The binder covers a patch on the target made of two neighbouring helices and the start of the loop that follows the second. The first helix offers small and greasy side chains, with a few polar ones at its edge; the second offers a lysine, an asparagine and a tyrosine, and the loop adds a histidine and a serine. The target is a DUF4180 domain-containing protein from Gammaproteobacteria, and the binder is a 77-residue minibinder. Every structure, contact and change in binding described here is computed; none is measured.

Target sequence: MAAIHREGSGLILGSHDEIAEVLSRSLSQSGIVLNERDLAPAFFDLSTRIAGELFQKIINYHSLLAIVVVDPARYGERFSELVHEHQDHSHIRFFKNQTDAELWLTAVT

Starting design: SREELRERLARVLRRLSRNPRQFEYILNDLGIEVPRGEDGRVTPITPAQAEEIAQKIIELDMDDNPELKEVLFRMAQ

On the target, the patch comprises A20, E21, L23, S24, L27 and S28 on the first helix, K57, N60 and Y61 on the second, and H62 and S63 in the loop. The binder meets it with its helices 2 and 4. From helix 2, R21 lies against H62, Q22 reaches L27 and the backbone of Y61 and H62, Y25 meets N60 and Y61, and I26 rests on Y61. From helix 4, E67 pairs with K57, L68 covers Y61, and E70, V71, R74 and M75 line the first target helix. Each step below is compared with the template, the best design so far.

Step 1 is R74N, on binder helix 4. In the template, R74 lies against the target's A20, E21 and S24 and forms a salt bridge with E21. What R74N produces, where the target is concerned, is predicted to be essentially unaltered binding, and the template stays as it is. N74 makes only faint contact with the same three residues, while the backbone of V71 gains a hydrogen bond to S24. The salt bridge may therefore be worth little here.

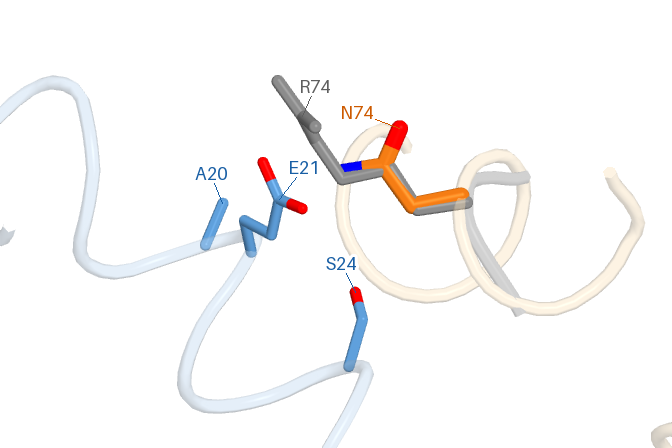
Close-up of R74N, with the old side chain in gray, the new one in orange and target residues A20, E21 and S24 in blue. The close-ups each come from a single predicted structure, whose polar contacts are dashed; the text counts only contacts that most of the models share.

Step 2 pairs Y25H with R74S. Y25, on helix 2, contacts N60 and Y61 and hydrogen-bonds to N60; R74 has the contacts just described. What the double variant does to binding, relative to the template, is reduce it greatly, by prediction, so it is dropped. H25 now bonds to the backbone of N60 and touches Y61 and H62, S74 bonds to E21, and D29 gains contact with Y61. These new bonds do not explain the loss, and the two replacements cannot be separated.

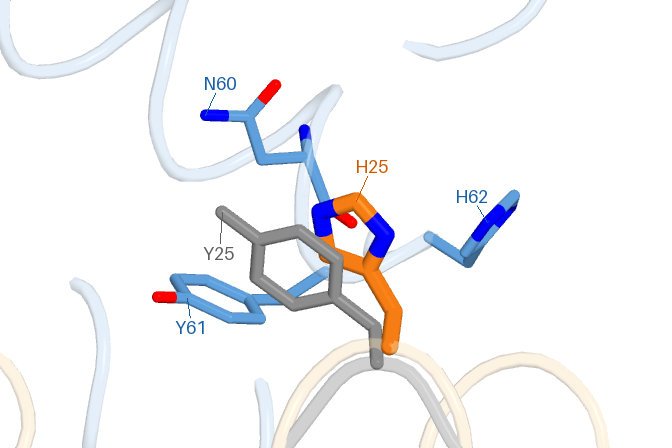
Close-up of Y25H, with target residues N60, Y61 and H62.

Step 3 is M62P, in a binder loop where M62 has no steady contact with the target. Adding M62P to the binder should make binding tighter, according to the prediction, and P62 enters the template. The proline does not touch the target either; the one recorded gain is a hydrogen bond from D29 to Y61. Proline restricts the backbone, so a steadier loop is a possible reason, but the contacts do not show it.

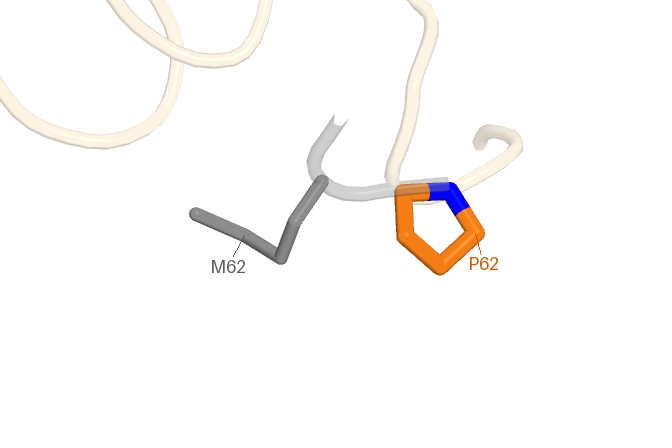
Close-up of M62P, where no target residue is close enough to be drawn.

Step 4 is V71T, on helix 4, where V71 sits against A20, L23 and S24. V71T is expected to produce weaker binding to the target, and the template is kept. T71 still touches L23 and S24 but no longer A20. Threonine is close to valine in size but carries a hydroxyl, so the likely cost is polarity at a greasy contact.

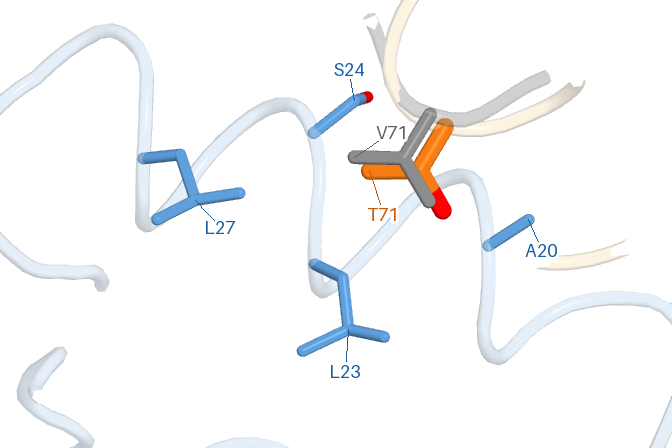
Close-up of V71T, with target residues A20, L23, S24 and L27.

Step 5 is E38P, in another binder loop, at a residue with no steady target contact. What the E38P variant does to binding, relative to the template, is essentially nothing in the prediction, and it is not carried forward. P38 makes no steady contact either, which fits a position remote from the interface.

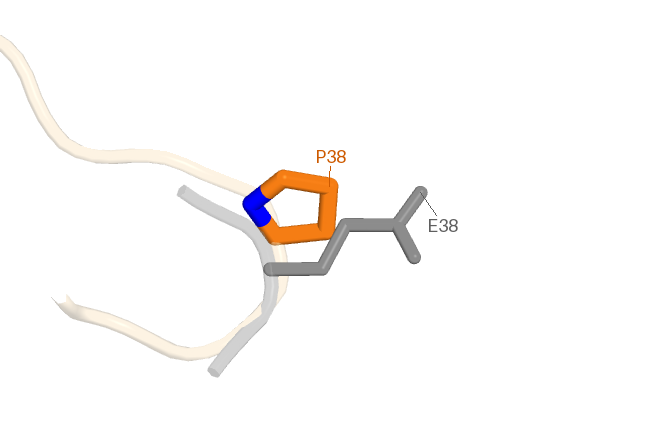
Close-up of E38P, where no target residue is close enough to be drawn.

Step 6 is Q22M, on helix 2. Q22 rests on L27 while its side chain hydrogen-bonds to the backbone of Y61 and H62. Adding Q22M should make binding much weaker, the prediction says, and the template is unchanged. The model does not settle on a trustworthy arrangement of the complex, so no new contacts can be read. Methionine is similar in length but cannot replace the amide's hydrogen bonds, which probably matters.

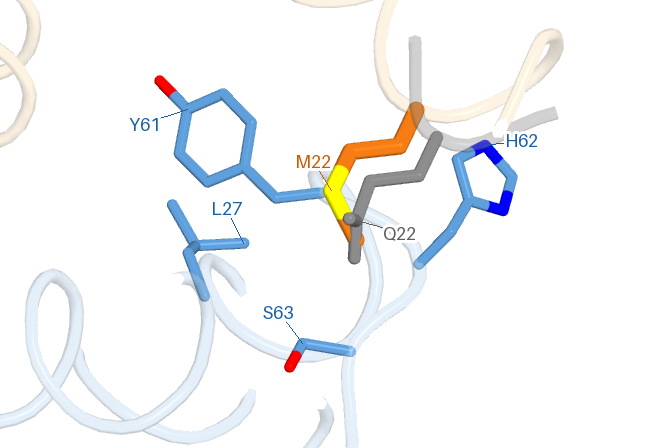
Close-up of Q22M, with target residues L27, Y61, H62 and S63.

Step 7 combines A10G with V71T. A10, on helix 1, has no steady target contact; V71 again covers A20, L23 and S24. Where the target is concerned, the pair is predicted to produce weaker binding, and the template stands. G10 touches nothing on the target, and T71 once more keeps L23 and S24 but loses A20. Since V71T alone also weakens predicted binding, the threonine is a likely contributor; the effect of A10G remains unknown.

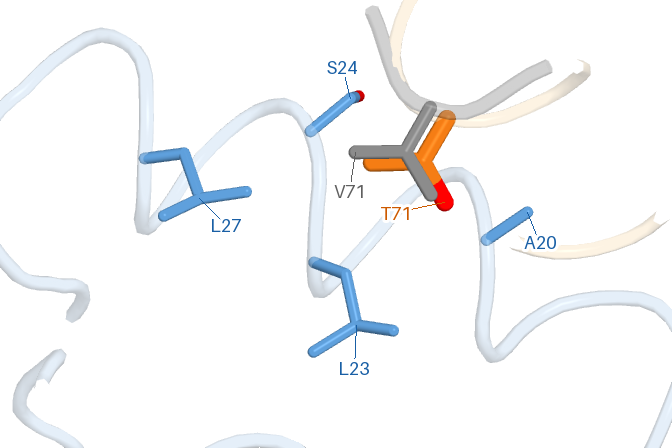
Close-up of V71T in the A10G and V71T variant, with target residues A20, L23, S24 and L27.

Step 8 is Q22H, at the glutamine that bonds to the backbone of Y61 and H62 and rests on L27. What Q22H does to binding, relative to the template, is reduce it severely, as modelled, and it is set aside. H22 keeps a bond to the backbone of H62 and lies against that residue, but the bond to Y61 and the contact with L27 are gone, as is I26's contact with Y61. Histidine's shorter, ring-shaped side chain seems unable to do all of glutamine's work.

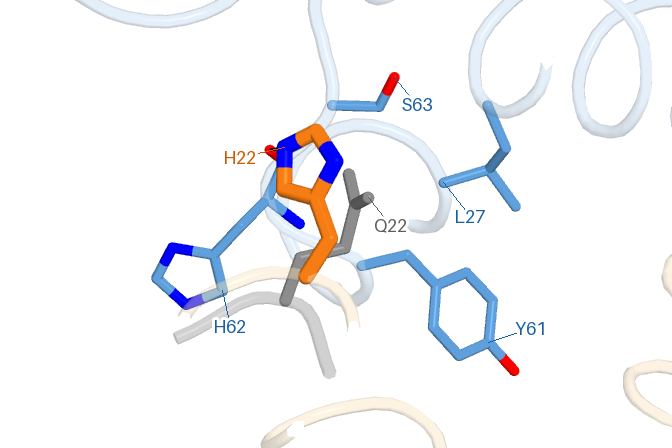
Close-up of Q22H, with target residues L27, Y61, H62 and S63.

Step 9 joins Q22G and M75L. Q22 has the contacts given above; M75, near the end of helix 4, covers S24 and L27. Adding both should make binding far weaker, by prediction, and the template remains. G22 has only slight contact with Y61 and H62, whereas L75 touches S24, L27 and S28, and Y25 bonds to N60. Glycine has no side chain with which to form the lost bonds, a plausible cause, though the share of M75L is unknown.

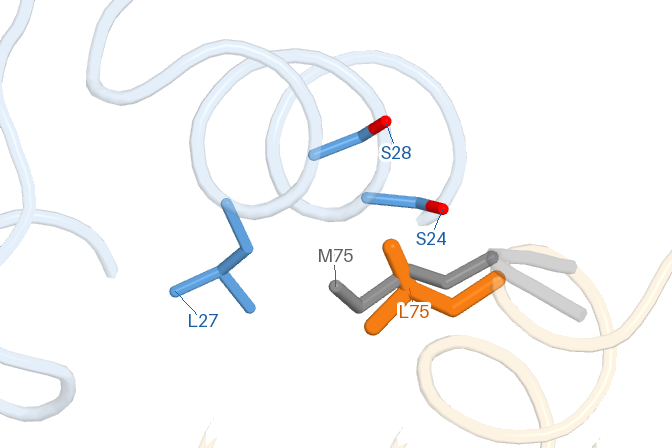
Close-up of M75L in the Q22G and M75L variant, with target residues S24, L27 and S28.

Step 10 is M75E, replacing the methionine that covers S24 and L27. M75E is predicted to produce much weaker binding to the target, and it is not kept. The model again offers no dependable placement, so the contacts of E75 are unknown. A negative charge beside the greasy L27 is a likely fault.

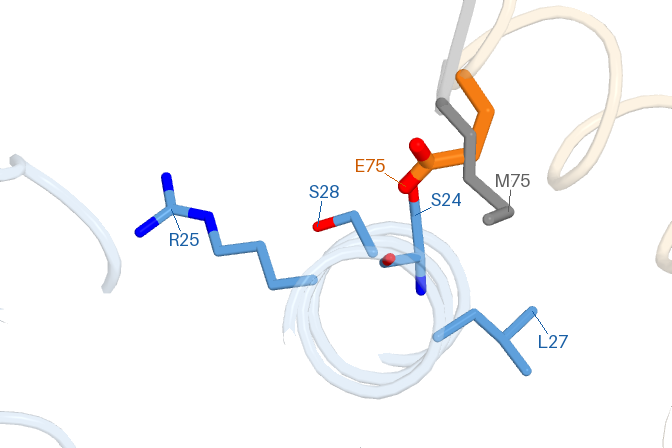
Close-up of M75E, with target residues S24, R25, L27 and S28.

Step 11 combines R21E and M75I. R21 lies against H62, and M75 against S24 and L27. What this double variant does to predicted binding, relative to the template, is reduce it, and neither replacement is carried forward. E21 of the binder still touches H62, and I75 reaches S24, L27 and S28. The contacts are kept or extended, so they do not explain the loss or say which replacement causes it.

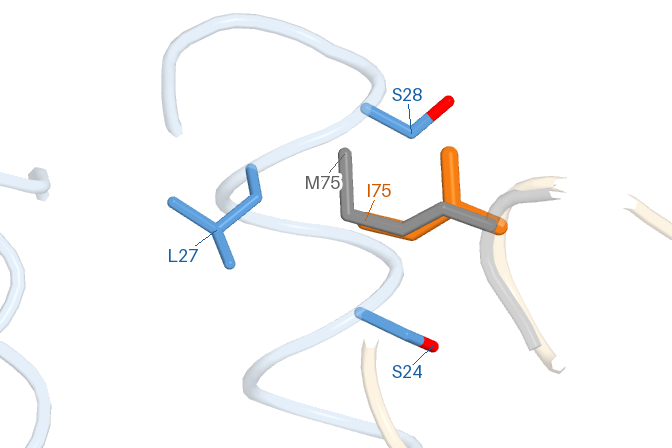
Close-up of M75I in the R21E and M75I variant, with target residues S24, L27 and S28.

Step 12 is Y25F. In the current template, Y25 lies against N60, Y61 and H62. Adding Y25F should make binding no different, on the computed ranking, and the template keeps its tyrosine. F25 still covers N60 and Y61 but not H62. Only the hydroxyl is removed, so that group probably contributes little.

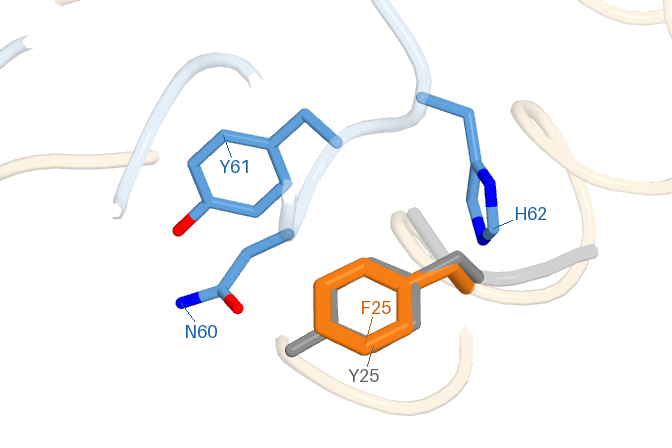
Close-up of Y25F, with target residues N60, Y61 and H62.

Step 13 is R15I, on helix 1. R15 touches S28, and its side chain hydrogen-bonds to the backbone of L27 and S28. R15I is expected to produce weaker binding to the target, and the template is retained. I15 has no steady target contact. Isoleucine cannot form the arginine's hydrogen bonds, and their loss is the likely reason.

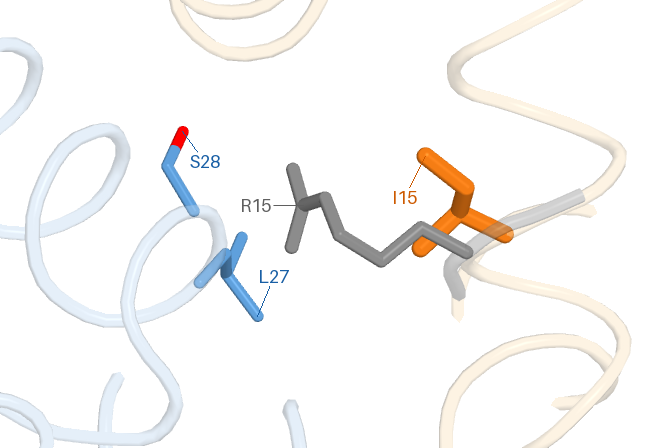
Close-up of R15I, with target residues L27 and S28.

Step 14 pairs R21E with R74L. R21 contacts H62; R74 contacts A20, E21 and S24 and has its salt bridge with the target's E21. What the pair does to binding, relative to the template, is improve it, according to the prediction, and both replacements join the template. The binder's E21 still lies against H62, while L74 covers A20 and S24. A greasy side chain suits A20, which may help, but the gain cannot be divided between the two.

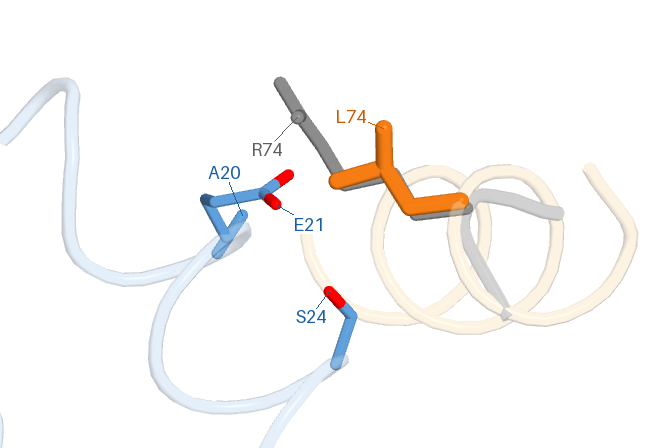
Close-up of R74L in the R21E and R74L variant, with target residues A20, E21 and S24.

Step 15 is Y25W, at the tyrosine that contacts N60 and Y61 and bonds to N60. Adding Y25W should make binding weaker, the model predicts, so the template keeps Y25. W25 touches N60, Y61 and H62, and Q22 also comes to rest on H62. More contact does not bring a better result; the larger ring may simply be too bulky.

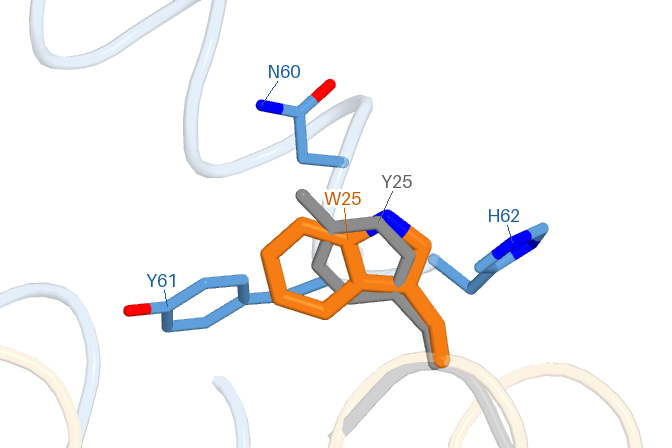
Close-up of Y25W, with target residues N60, Y61 and H62.

Step 16 is M75Q, again at the methionine over S24 and L27. M75Q is predicted to produce far weaker binding to the target, and the template is unchanged. Q75 touches S24 and S28 but loses L27; L74 also loses A20, though R15 gains S28 and the backbone of V71 bonds to S24. A polar amide is a poor partner for L27, the probable reason.

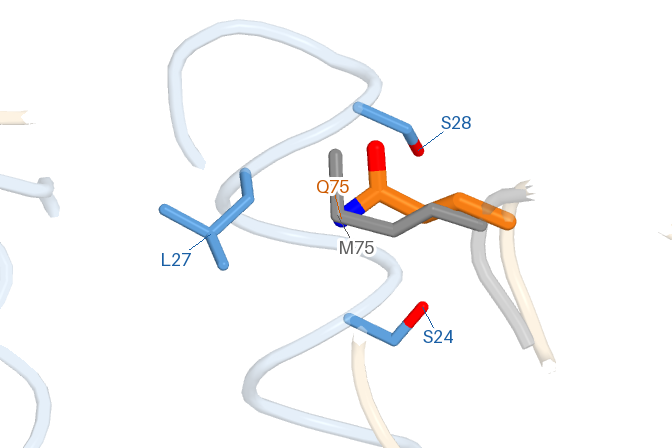
Close-up of M75Q, with target residues S24, L27 and S28.

Step 17 combines Q22M and L68F. Q22 contacts L27 and bonds to the backbone of Y61 and H62; L68, on helix 4, covers Y61. What the pair does to predicted binding, relative to the template, is reduce it drastically, and it is rejected. No reliable arrangement emerges, so neither new side chain can be placed. Q22M alone is also strongly unfavorable, which leaves the effect of L68F open.

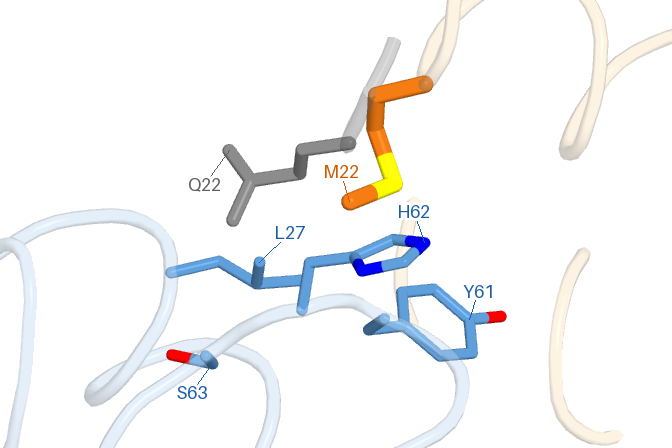
Close-up of Q22M in the Q22M and L68F variant, with target residues L27, Y61, H62 and S63.

Step 18 joins I26V and L74F. I26 rests on Y61, and L74 on A20 and S24. Adding both should make binding much weaker, by prediction, and the template stays. V26 still touches Y61, and F74 touches A20, E21 and S24. The contacts survive, so they do not explain the drop, and the two replacements are not separated.

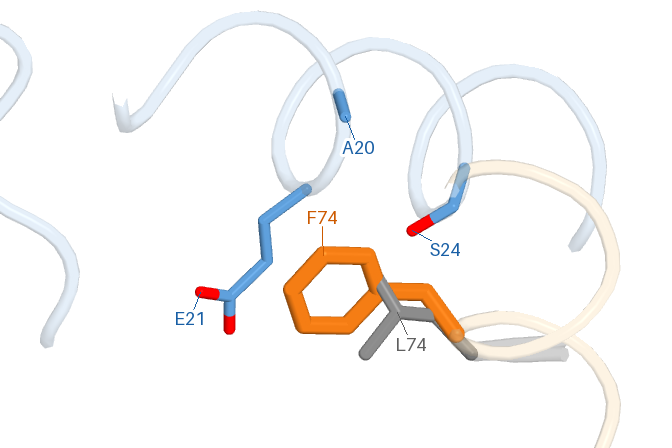
Close-up of L74F in the I26V and L74F variant, with target residues A20, E21 and S24.

Step 19 is Y25A, at the tyrosine that contacts N60 and Y61 and bonds to N60. Y25A is predicted to produce tighter binding to the target, and A25 enters the template. The alanine has only marginal contact with N60, Y61 and H62, while D29 now lies against Y61 and L74 against the target's E21. A small side chain may leave neighbouring residues more room to settle.

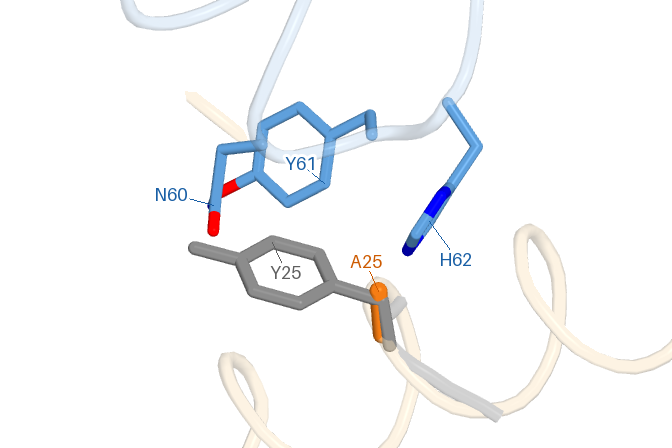
Close-up of Y25A, with target residues N60, Y61 and H62.

The best design overall is therefore the one from step 19, which carries R21E, Y25A, M62P and R74L. It is predicted to bind far better than the starting design, through an interface modelled with confidence.

Final design: SREELRERLARVLRRLSRNPEQFEAILNDLGIEVPRGEDGRVTPITPAQAEEIAQKIIELDPDDNPELKEVLFLMAQ

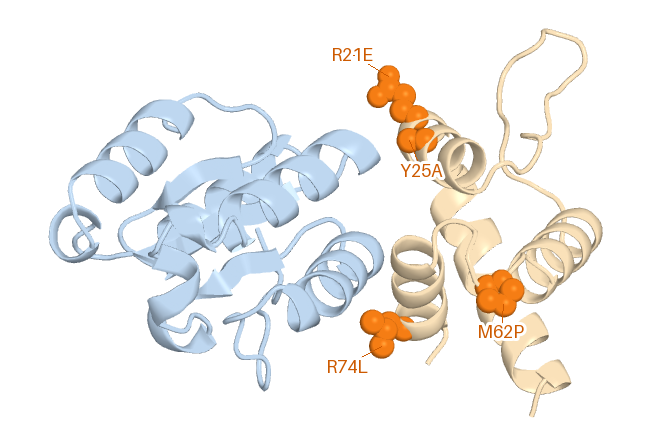
The whole final complex, with the target in pale blue, the binder in pale orange and the side chains that differ from the start as orange spheres.

What this target wants, as far as the predictions go, is a binder that joins a greasy strip to a few well-placed polar groups. Position 22 favors glutamine, whose side chain bonds to the backbone of Y61 and H62 while resting on L27; methionine and histidine each fail badly alone, and glycine fails in company. Position 75 favors methionine against S24 and L27. Glutamate and glutamine there are strongly unfavorable, while leucine and isoleucine appear only in losing pairs and remain unresolved. Position 71 favors valine over threonine beside A20, and position 15 favors arginine over isoleucine near L27 and S28.

Position 74 does not need its salt bridge: asparagine changes little, and leucine belongs to an improved pair. Serine and phenylalanine occur there only in poor pairs, so their own effects are uncertain. At position 25, phenylalanine matches tyrosine, tryptophan is worse and alanine is better, so the predictions favor a small residue over a larger ring; histidine is tested only alongside R74S. Glutamate at position 21 is acceptable in the improved pair, but its separate value is unknown. Away from the interface, proline helps at position 62 and is neutral at 38, so a loop proline has to be judged site by site.

E67 facing K57, E70 beside A20, and L68 and I26 on Y61 complete the final interface. E67 and E70 are never varied, and L68 and I26 change only within pairs, so keeping them is the cautious choice. Above all, the predictions advise against placing charge or polarity over L27 and against giving up the glutamine at position 22.